# Fitting a nanobody to a C40 peptidase

The surface this nanobody covers, on a C40 family peptidase from Micromonospora, is built mostly from loops, with short stretches of helix and strand. It mixes aromatic and aliphatic side chains with polar and charged ones.

Target sequence: MTVRQRRVACGRAGELAKLEKLRLKVYGKGGGGPLRPAPCPAGYPGGPAGAAVKFACAQIGKIYVWGASGPDHFDCSGLTMAAWAKGGVSLPHSARQQHGVTKRVSRAELRAGDLVFYYGDLHYVAMYVGDGWVVHASQSGKPITMKRVDDGDINSYGRV

Starting nanobody: QVQLVESGGGLVQAGDSLRLSCAASGLTISNYEMGWFRQAPGREREFVASILPDGTTYYGTDSVKGRFAISRDNAKNTMYLQMNSLKPEDTAVYYCAANRGGGSSRDNAYWGQGTQVTVSS

Backbone model:
């Protein structure tokens, strides 16, 4: 394990570097193009979860800014908070507090709109969008993008 | 021990300018993501502006863009927020903060005590 495999989250520099390398392997290696279709869902579920997922997916490409909750920039919990506001639910702007106010669900129950919490200190949150993907705001200066749900140290899942 | 101390707030008229200062001790501001946040009564604390270690700046809402400017003086270890064309909706307590590097948005930050800005119409 290299020093560059430190945990990645809102503000964990070592893990941010690891995620950037992975992103470059998938997207940035010159002329490779997308390795697979990995869109947000072609259709969105109805109701509040669908509105949240649609909003989160629409933010792909906007830049992570620490402390931001929109409209132009988001951090990790700011993105989930803003998305669920479109679903009619007010979440706190804190990954740890979002964990505290959401219901635990198992990996097998995971569905689009659920929150995925990472690391033992619960400092990182992403939104599950189906088929093993999350939308997340990873680190300062990087665009909101998708990643595999299992890319990171999963703590737990939360249903709004 | 880390301390962030805001100053420069006050009561002003719409259209006026103010310059807020955030004097830091116990950390070197050029090594941190530094930011300004504000909180009006009955509202959640919101992002205003930030400056990264490399000098890149970001701004929050459309109403802030073009009116406010974040800057820093590394020799004085002080961050600034120049606020121009102030409006009554800018009335809030303004906080400076430093990202400690280990949490989402505000879970893991150093915070100042805040300085009140009141803009009367």
């Amino acid at each position: 394990m290299t020093v560059r495999q430190r945990r990645v989250a809102c503000g964990r520099a070592g893990e941010l570097a690891k995620l950037e390398k992975l992103r470059l392997k998938v997207y940035g290696k010159g002329g490779g193009g997308p390795l697979r279709p990995a869109p947000c869902p072609a259709g969105y579920p109805g109701g509040p979860a669908g509105a949240a997922v649609k909003f989160a997916c629409a933010q792909i490409g906007k830049i992570y800014v620490w402390g931001a909750s929109g409209p132009d920039h988001f951090d990790c919990s700011g993105l989930t908070m803003a998305a669920w506001a479109k679903g009619g639910v007010s979440l706190p702007h804190s990954a740890r507090q979002q964990h505290g106010v959401t219901k635990r669900v198992s990996r097998a129950e995971l569905r689009a709109g659920d929150l995925v919490f990472y690391y033992g200190d619960l400092h990182y949150v992403a939104m599950y969008v189906g088929d093993g993907w999350v939308v997340h705001a990873s680190q300062s200066g990087k665009p909101i993008t998708m990643k595999r749900v299992d890319d990171g140290d999963i703590n737990s899942y939360g249903r709004v | 021990q880390v301390q962030l101390v805001e100053s420069g707030g006050g009561l002003v008229q719409a259209g006026d300018s103010l310059r807020l200062s955030c004097a830091a001790s116990g950390l070197t501001i050029s090594n941190y993501e530094m930011g300004w946040f504000r909180q009006a009564p009955g509202r959640e604390r919101e992002f205003v502006a930030s400056i990264l270690p490399d000098g890149t700046t970001y701004y929050g809402t459309d109403s802030v863009k073009g009116r406010f400017a974040i800057s820093r003086d590394n020799a004085k270890n002080t961050m600034y927020l120049q606020m121009n064309s102030l409006k009554p909706e800018d009335t809030a307590v303004y906080y400076c903060a430093a990202n400690r590097g280990g949490g989402s948005s505000r879970d893991n930050a150093y915070w100042g005590q805040g300085t009140q800005v009141t803009v009367s119409s």

Residues are numbered sequentially along each chain, not by an antibody scheme. All structures and binding outcomes here are computed, and none is measured.

At the start, the binder's framework residues Phe37 and Phe47 lie against the target's loop from Val65 to Ala68. CDR2 covers a neighboring patch, while CDR3 supplies most of the hydrogen bonds.

## Step 1: G101K and G102P

With G101K and G102P in CDR3, the predicted complex is about as tight as the starting one. Lys101 rests against the target's His123, which Gly102 only grazed, and Pro102 finds no lasting partner. Nearby backbone hydrogen bonds rearrange without apparent benefit, so the starting design stays.

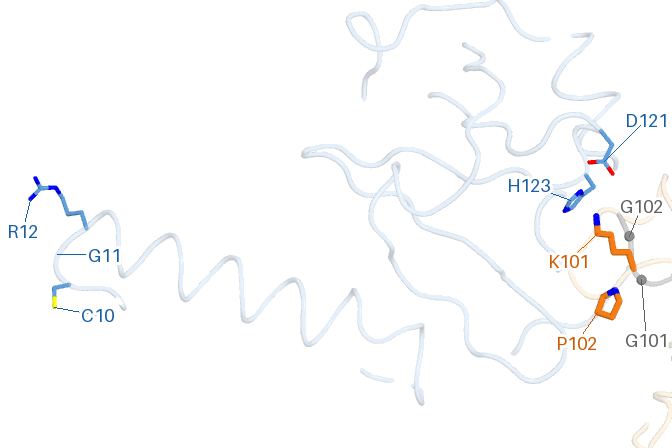
G101K and G102P near the target's Asp121 and His123, with old side chains gray, new ones orange and target residues blue. Throughout, dashed lines are the polar contacts of just the one model drawn; the text follows the consensus of the predictions, so the two can differ.

## Step 2: N99Y and S105K

N99Y with S105K probably impairs binding severely, and no reliable complex is predicted. In CDR3, Asn99 lay against the target's Trp66, while Ser105 hydrogen-bonded to Trp66 and Asp75. Both replacements are much larger, so crowding is plausible.

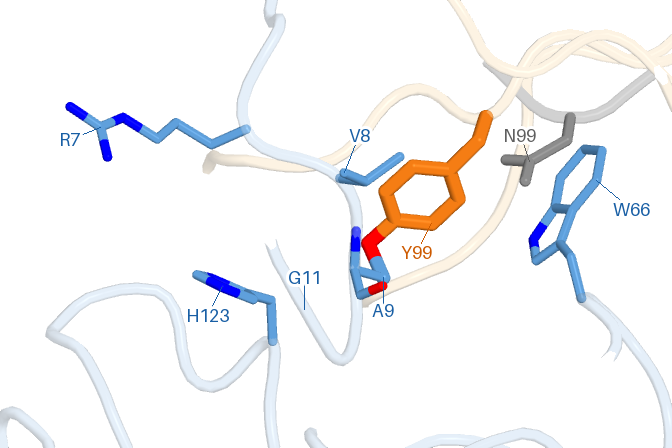
N99Y beside the target's Trp66 and His123.

## Step 3: S104Q and S105E

If you make S104Q and S105E, predicted binding goes up. Gln104 gives up serine's hydrogen bonds to the target's Ser77, Ala95 and His123. Glu105 takes over the bond to Ser77 and keeps a backbone bond to Trp66, despite sitting near the negatively charged Asp75. Its longer reach may suit this polar site. Both edits carry forward.

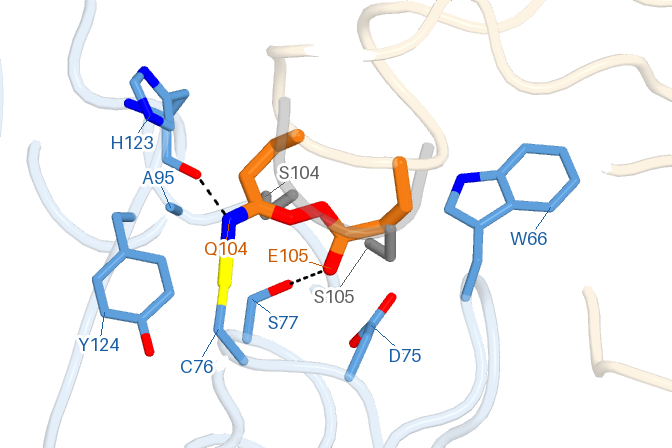
S104Q and S105E among the target's Trp66, Asp75, Ser77 and His123.

## Step 4: Y58I and A97I

With Y58I and A97I, the modelled association deteriorates sharply and has no dependable geometry. CDR2's Tyr58 covered the target's Ile63, Val65 and His73, and CDR3's Ala97 sat at the edge of Trp66. Either losing a broad ring or adding branched bulk could be responsible.

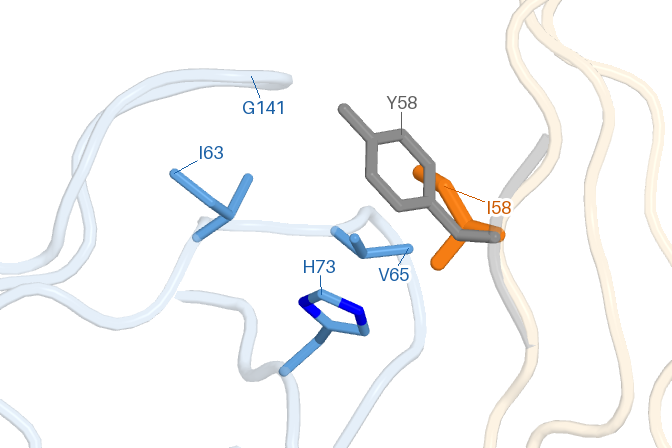
Y58I laid onto the earlier pose, beside the target's Ile63, Val65 and His73.

## Step 5: Y59F, G101R and R106I

For the binder carrying Y59F, G101R and R106I, association is predicted to be favored over the best design so far. Ile106 settles against the target's Trp66, whereas arginine lay against His93. Phe59 still only brushes the target's His73, and Arg101 has no stable partner.

The binder's Gln104 gains a backbone bond to Trp66, while its Lys65 loses a salt bridge to the target's Asp72. Hydrophobic contact with the tryptophan is an appealing explanation, though no edit is tested alone. All three are kept.

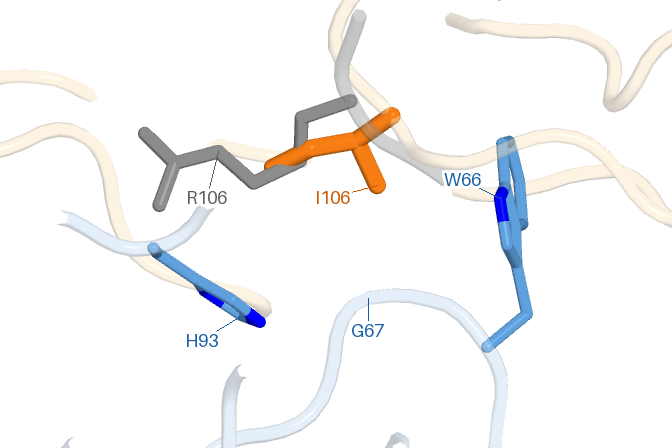
R106I with the target's Trp66, Gly67 and His93.

## Step 6: G35Y, G103R and N108G

The variant with G35Y, G103R and N108G is predicted to be a much weaker binder. In CDR1, Tyr35 presses against the target's Trp66, which glycine hardly reached. Arg103 and Gly108 make no lasting contacts. The binder shifts, its Glu33 and Gln104 lose contacts with Trp66, and its Phe47 leaves the target's Gly67. The added ring may displace more than it contributes.

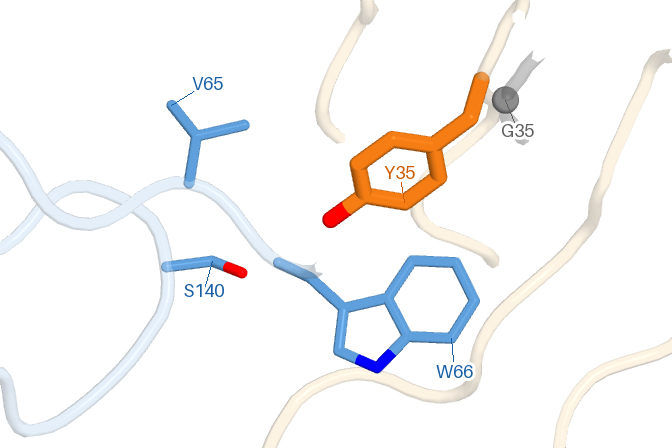
G35Y near the target's Val65, Trp66 and Ser140.

## Step 7: Y58F and E105S

The complex bearing Y58F and E105S is likely far looser than with the best design so far. Phe58 keeps the target's Val65 and His73 but loses Ile63. By now Glu105 nestles against the target's Ser94 and Ala95, hydrogen-bonding to Ser77 and the Ala95 backbone. Serine, apparently too short for this role, only skims Trp66 and His123.

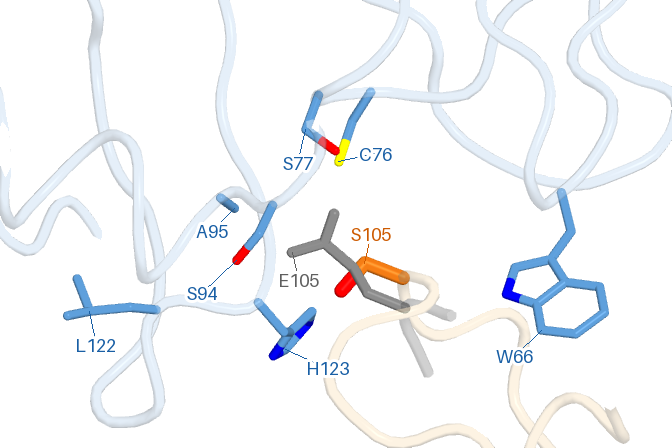
E105S with the target's Ser77, Ser94 and Ala95.

## Step 8: N99L and Q104W

N99L with Q104W probably impairs binding heavily, leaving the binder's placement uncertain. Asn99 both touched and hydrogen-bonded to the target's Trp66, and Gln104 bonded to it through the backbone. Leucine lacks asparagine's polar amide, and tryptophan may be too bulky here.

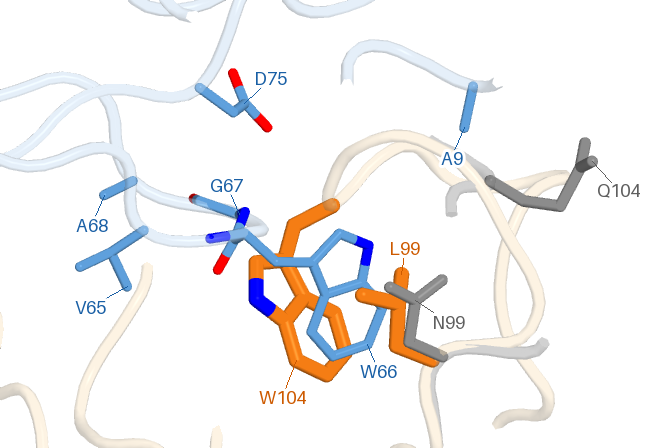
N99L and Q104W laid onto the earlier pose, around the target's Trp66.

## Step 9: E105S and N108Q

If you make E105S and N108Q, predicted binding falls steeply. Ser105 again forfeits glutamate's hydrogen bonds, while position 108 trades a faint contact with the target's Arg96 for faint ones with Asp121 and His123. The binder's Tyr58 and Gln104 also lose contacts. The edit shared with step 7 points toward glutamate being important.

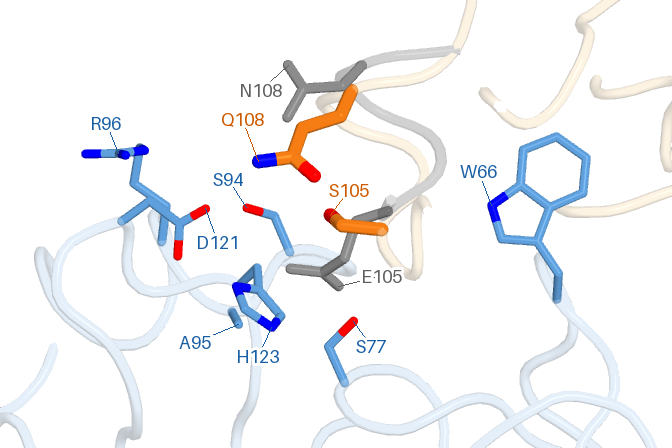
E105S and N108Q near the target's Ser77, Ala95, Arg96 and Asp121.

## Step 10: N99E and E105S

With N99E and E105S, association seems to deteriorate badly, and the prediction settles on no clear arrangement. Moving the acid to position 99 disturbs two attachments at once: Asn99 to the target's Trp66, and Glu105 to its Ser77 and Ala95.

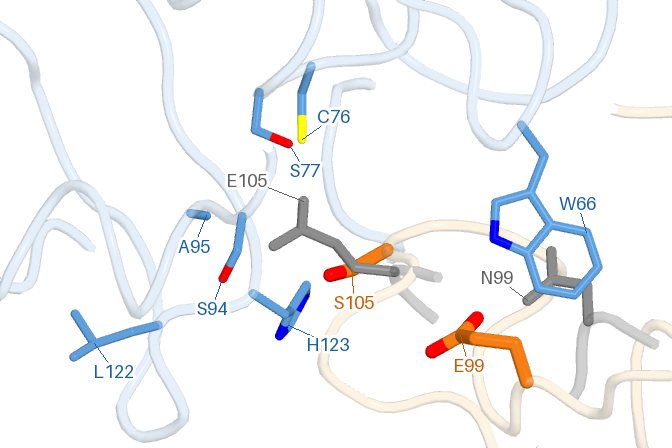
N99E and E105S with the target's Trp66, Ser77 and Ala95.

## Step 11: A97L, N99F and D107E

For the binder carrying A97L, N99F and D107E, predicted association is strongly disfavored, with no trustworthy structure. Positions 97 and 99 both grow beside the target's Trp66, and Asp107, which hydrogen-bonded to its Ser94, lengthens. Crowding around the tryptophan could explain this, as in step 2.

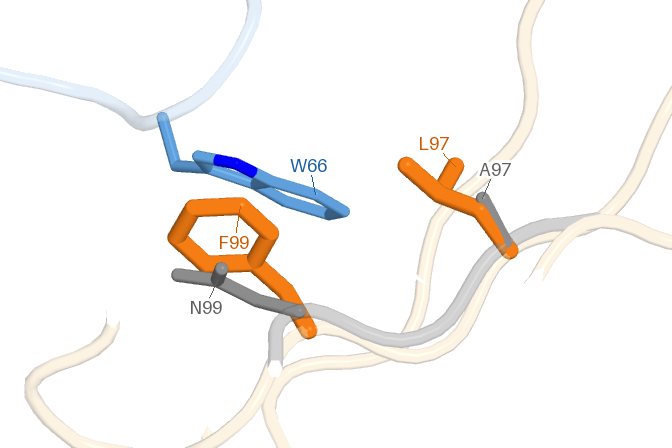
A97L and N99F laid onto the earlier pose, beside the target's Trp66.

## Step 12: Y58F and Q104D

The Y58F and Q104D variant is a weaker binder in the prediction. Phe58 again loses the target's Ile63. Asp104 switches its backbone bond from the target's Trp66 to Tyr64 and leans on His123. Even a new salt bridge from the binder's Asp107 to the target's Arg96 does not compensate. The drop is smaller than in step 7, perhaps because Glu105 remains.

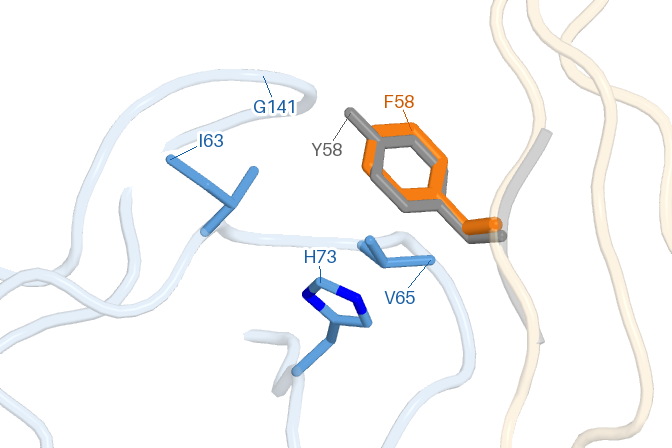
Y58F beside the target's Ile63, Val65 and His73.

## Step 13: E33V and D107H

With E33V and D107H, the complex is likely much looser, and its geometry is unresolved. CDR1's Glu33 lay against the target's Trp66 and hydrogen-bonded to Ser140, a bond valine's side chain cannot make. Histidine replaces the acid that bonded to the target's Ser94. Either loss could matter.

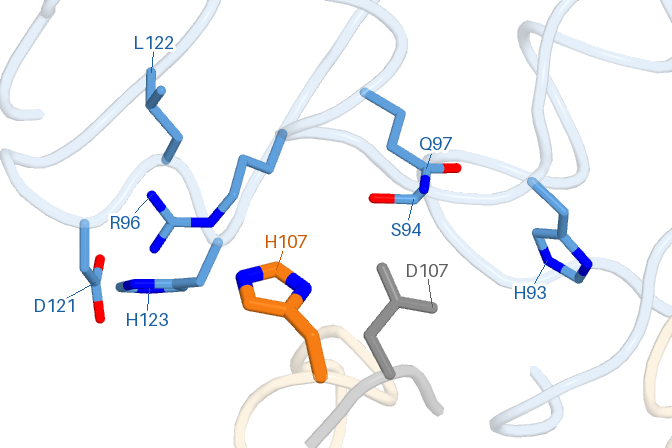
D107H near the target's His93, Ser94 and Arg96.

## Step 14: G103D, Q104H and A109L

G103D, Q104H and A109L together probably impair binding greatly, and no convincing complex emerges. Gly103 had no regular partner but may give CDR3 flexibility. Gln104 and Ala109 both met the target's Trp66, where a ring or a larger aliphatic group may fit poorly.

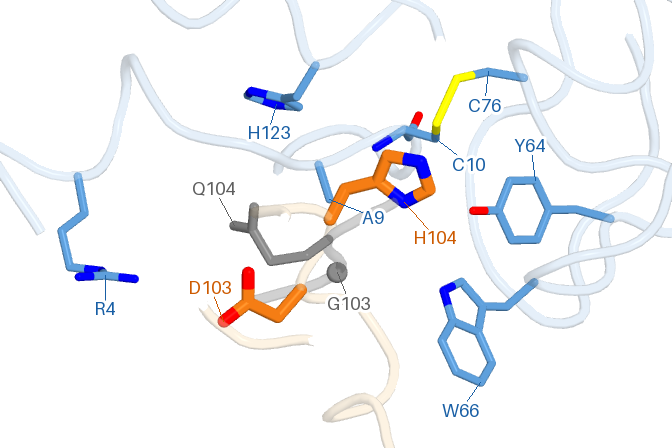
G103D and Q104H laid onto the earlier pose, near the target's Tyr64, Trp66 and His123.

## Step 15: Q104V and D107Q

If you make Q104V and D107Q, computed binding drops sharply. Val104 loses the backbone bond to the target's Trp66, and Gln107 loses the bond to Ser94. The binder's unedited Glu105 also lets go of the target's Ser77, suggesting that these CDR3 neighbors position one another.

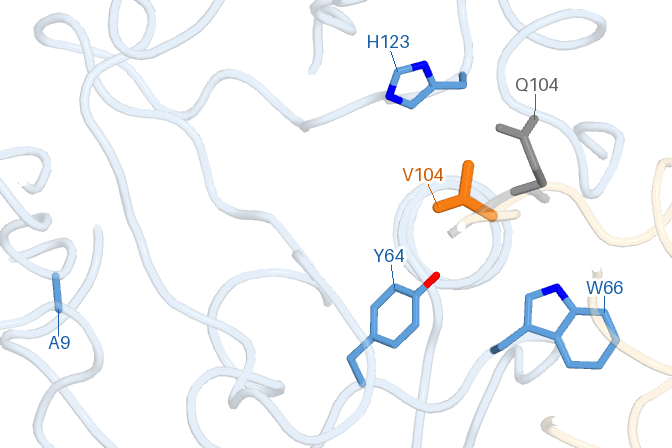
Q104V near the target's Tyr64, Trp66 and His123.

## Step 16: Y58W and I106L

With Y58W and I106L, the modelled association deteriorates. Trp58 covers the same target residues as tyrosine, Leu106 reaches the target's Gly67 and His93 as well as Trp66, and the binder's Asp107 gains a salt bridge to Arg96. These contacts do not explain the decline.

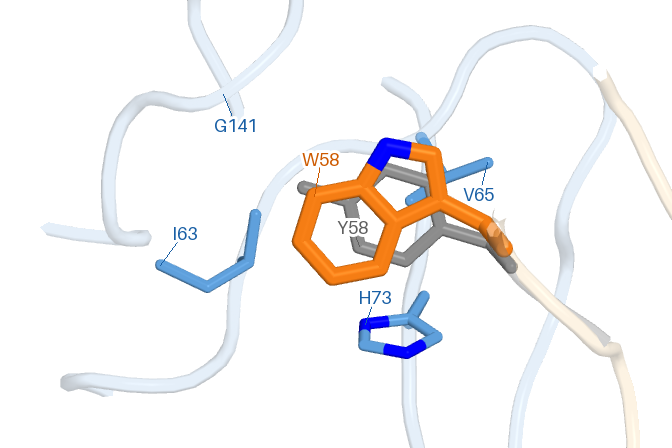
Y58W with the target's Ile63, Val65 and His73.

## Step 17: A98M and E105L

For the binder carrying A98M and E105L, predicted association is heavily disfavored, and no position on the target is well supported. Methionine adds bulk where Ala98 just reached the target's Trp66. Leucine's side chain cannot replace glutamate's hydrogen bonds to Ser77 and Ala95, a likely contributor.

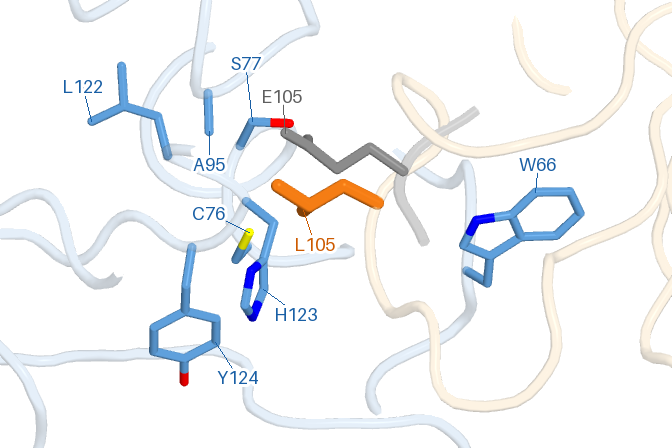
E105L among the target's Trp66, Ser77 and Ala95.

## Step 18: N31K and R101G

The variant with N31K in CDR1 and R101G in CDR3 is predicted to be a stronger binder. Neither position holds a lasting contact with the target before or after, so the contacts leave this gain unexplained. Both edits are kept, returning position 101 to glycine.

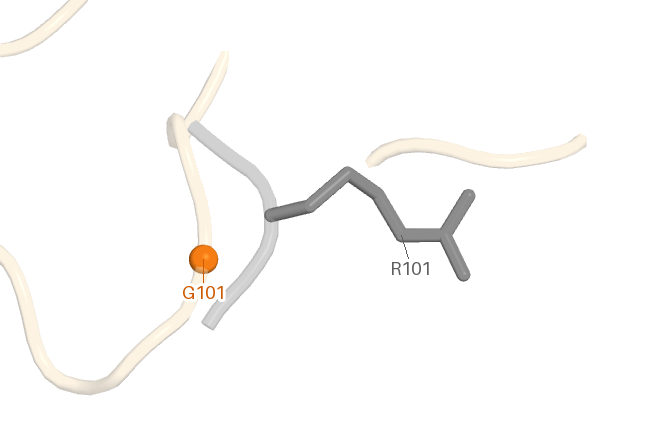
R101G, with no target residue close enough to draw.

## What this target wants from a binder

The best design overall comes from step 18. It carries N31K, Y59F, S104Q, S105E and R106I, and is predicted to bind far better than the start, with a confidently modelled interface.

Final sequence: QVQLVESGGGLVQAGDSLRLSCAASGLTISKYEMGWFRQAPGREREFVASILPDGTTYFGTDSVKGRFAISRDNAKNTMYLQMNSLKPEDTAVYYCAANRGGGQEIDNAYWGQGTQVTVSS

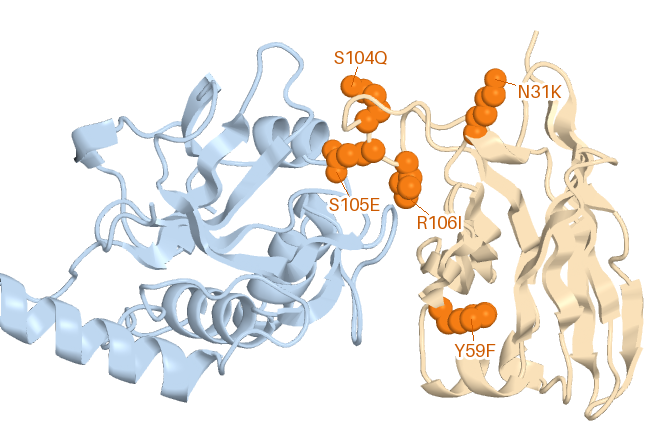
The final complex, with the target pale blue, the binder pale orange and side chains that differ from the start as orange spheres.

The predictions favor a snug enclosure for the target's Trp66, formed by the binder's Glu33, Phe37, Asn99, Ile106 and Ala109. Beside it, the binder's Phe47 covers the same loop, and tyrosine is the preferred ring at position 58, spanning the target's Ile63, Val65 and His73.

Polar side chains secure the rest. The binder's Glu105 bonds to the target's Ser77 and Ala95, which appears to outweigh the nearby charge of Asp75. In the final model, the binder's Gln104 bonds to Trp66 and Asp121, its Asp107 to Ser94 and Arg96, and its Glu33 to Ser140.

The predictions argue against replacing the binder's Asn99, Glu105 or these other polar anchors, and against adding bulk at positions 35, 97, 98 and 109. Because every edit came with others, these preferences remain inferences. Around Trp66, they favor a close fit over a bigger side chain.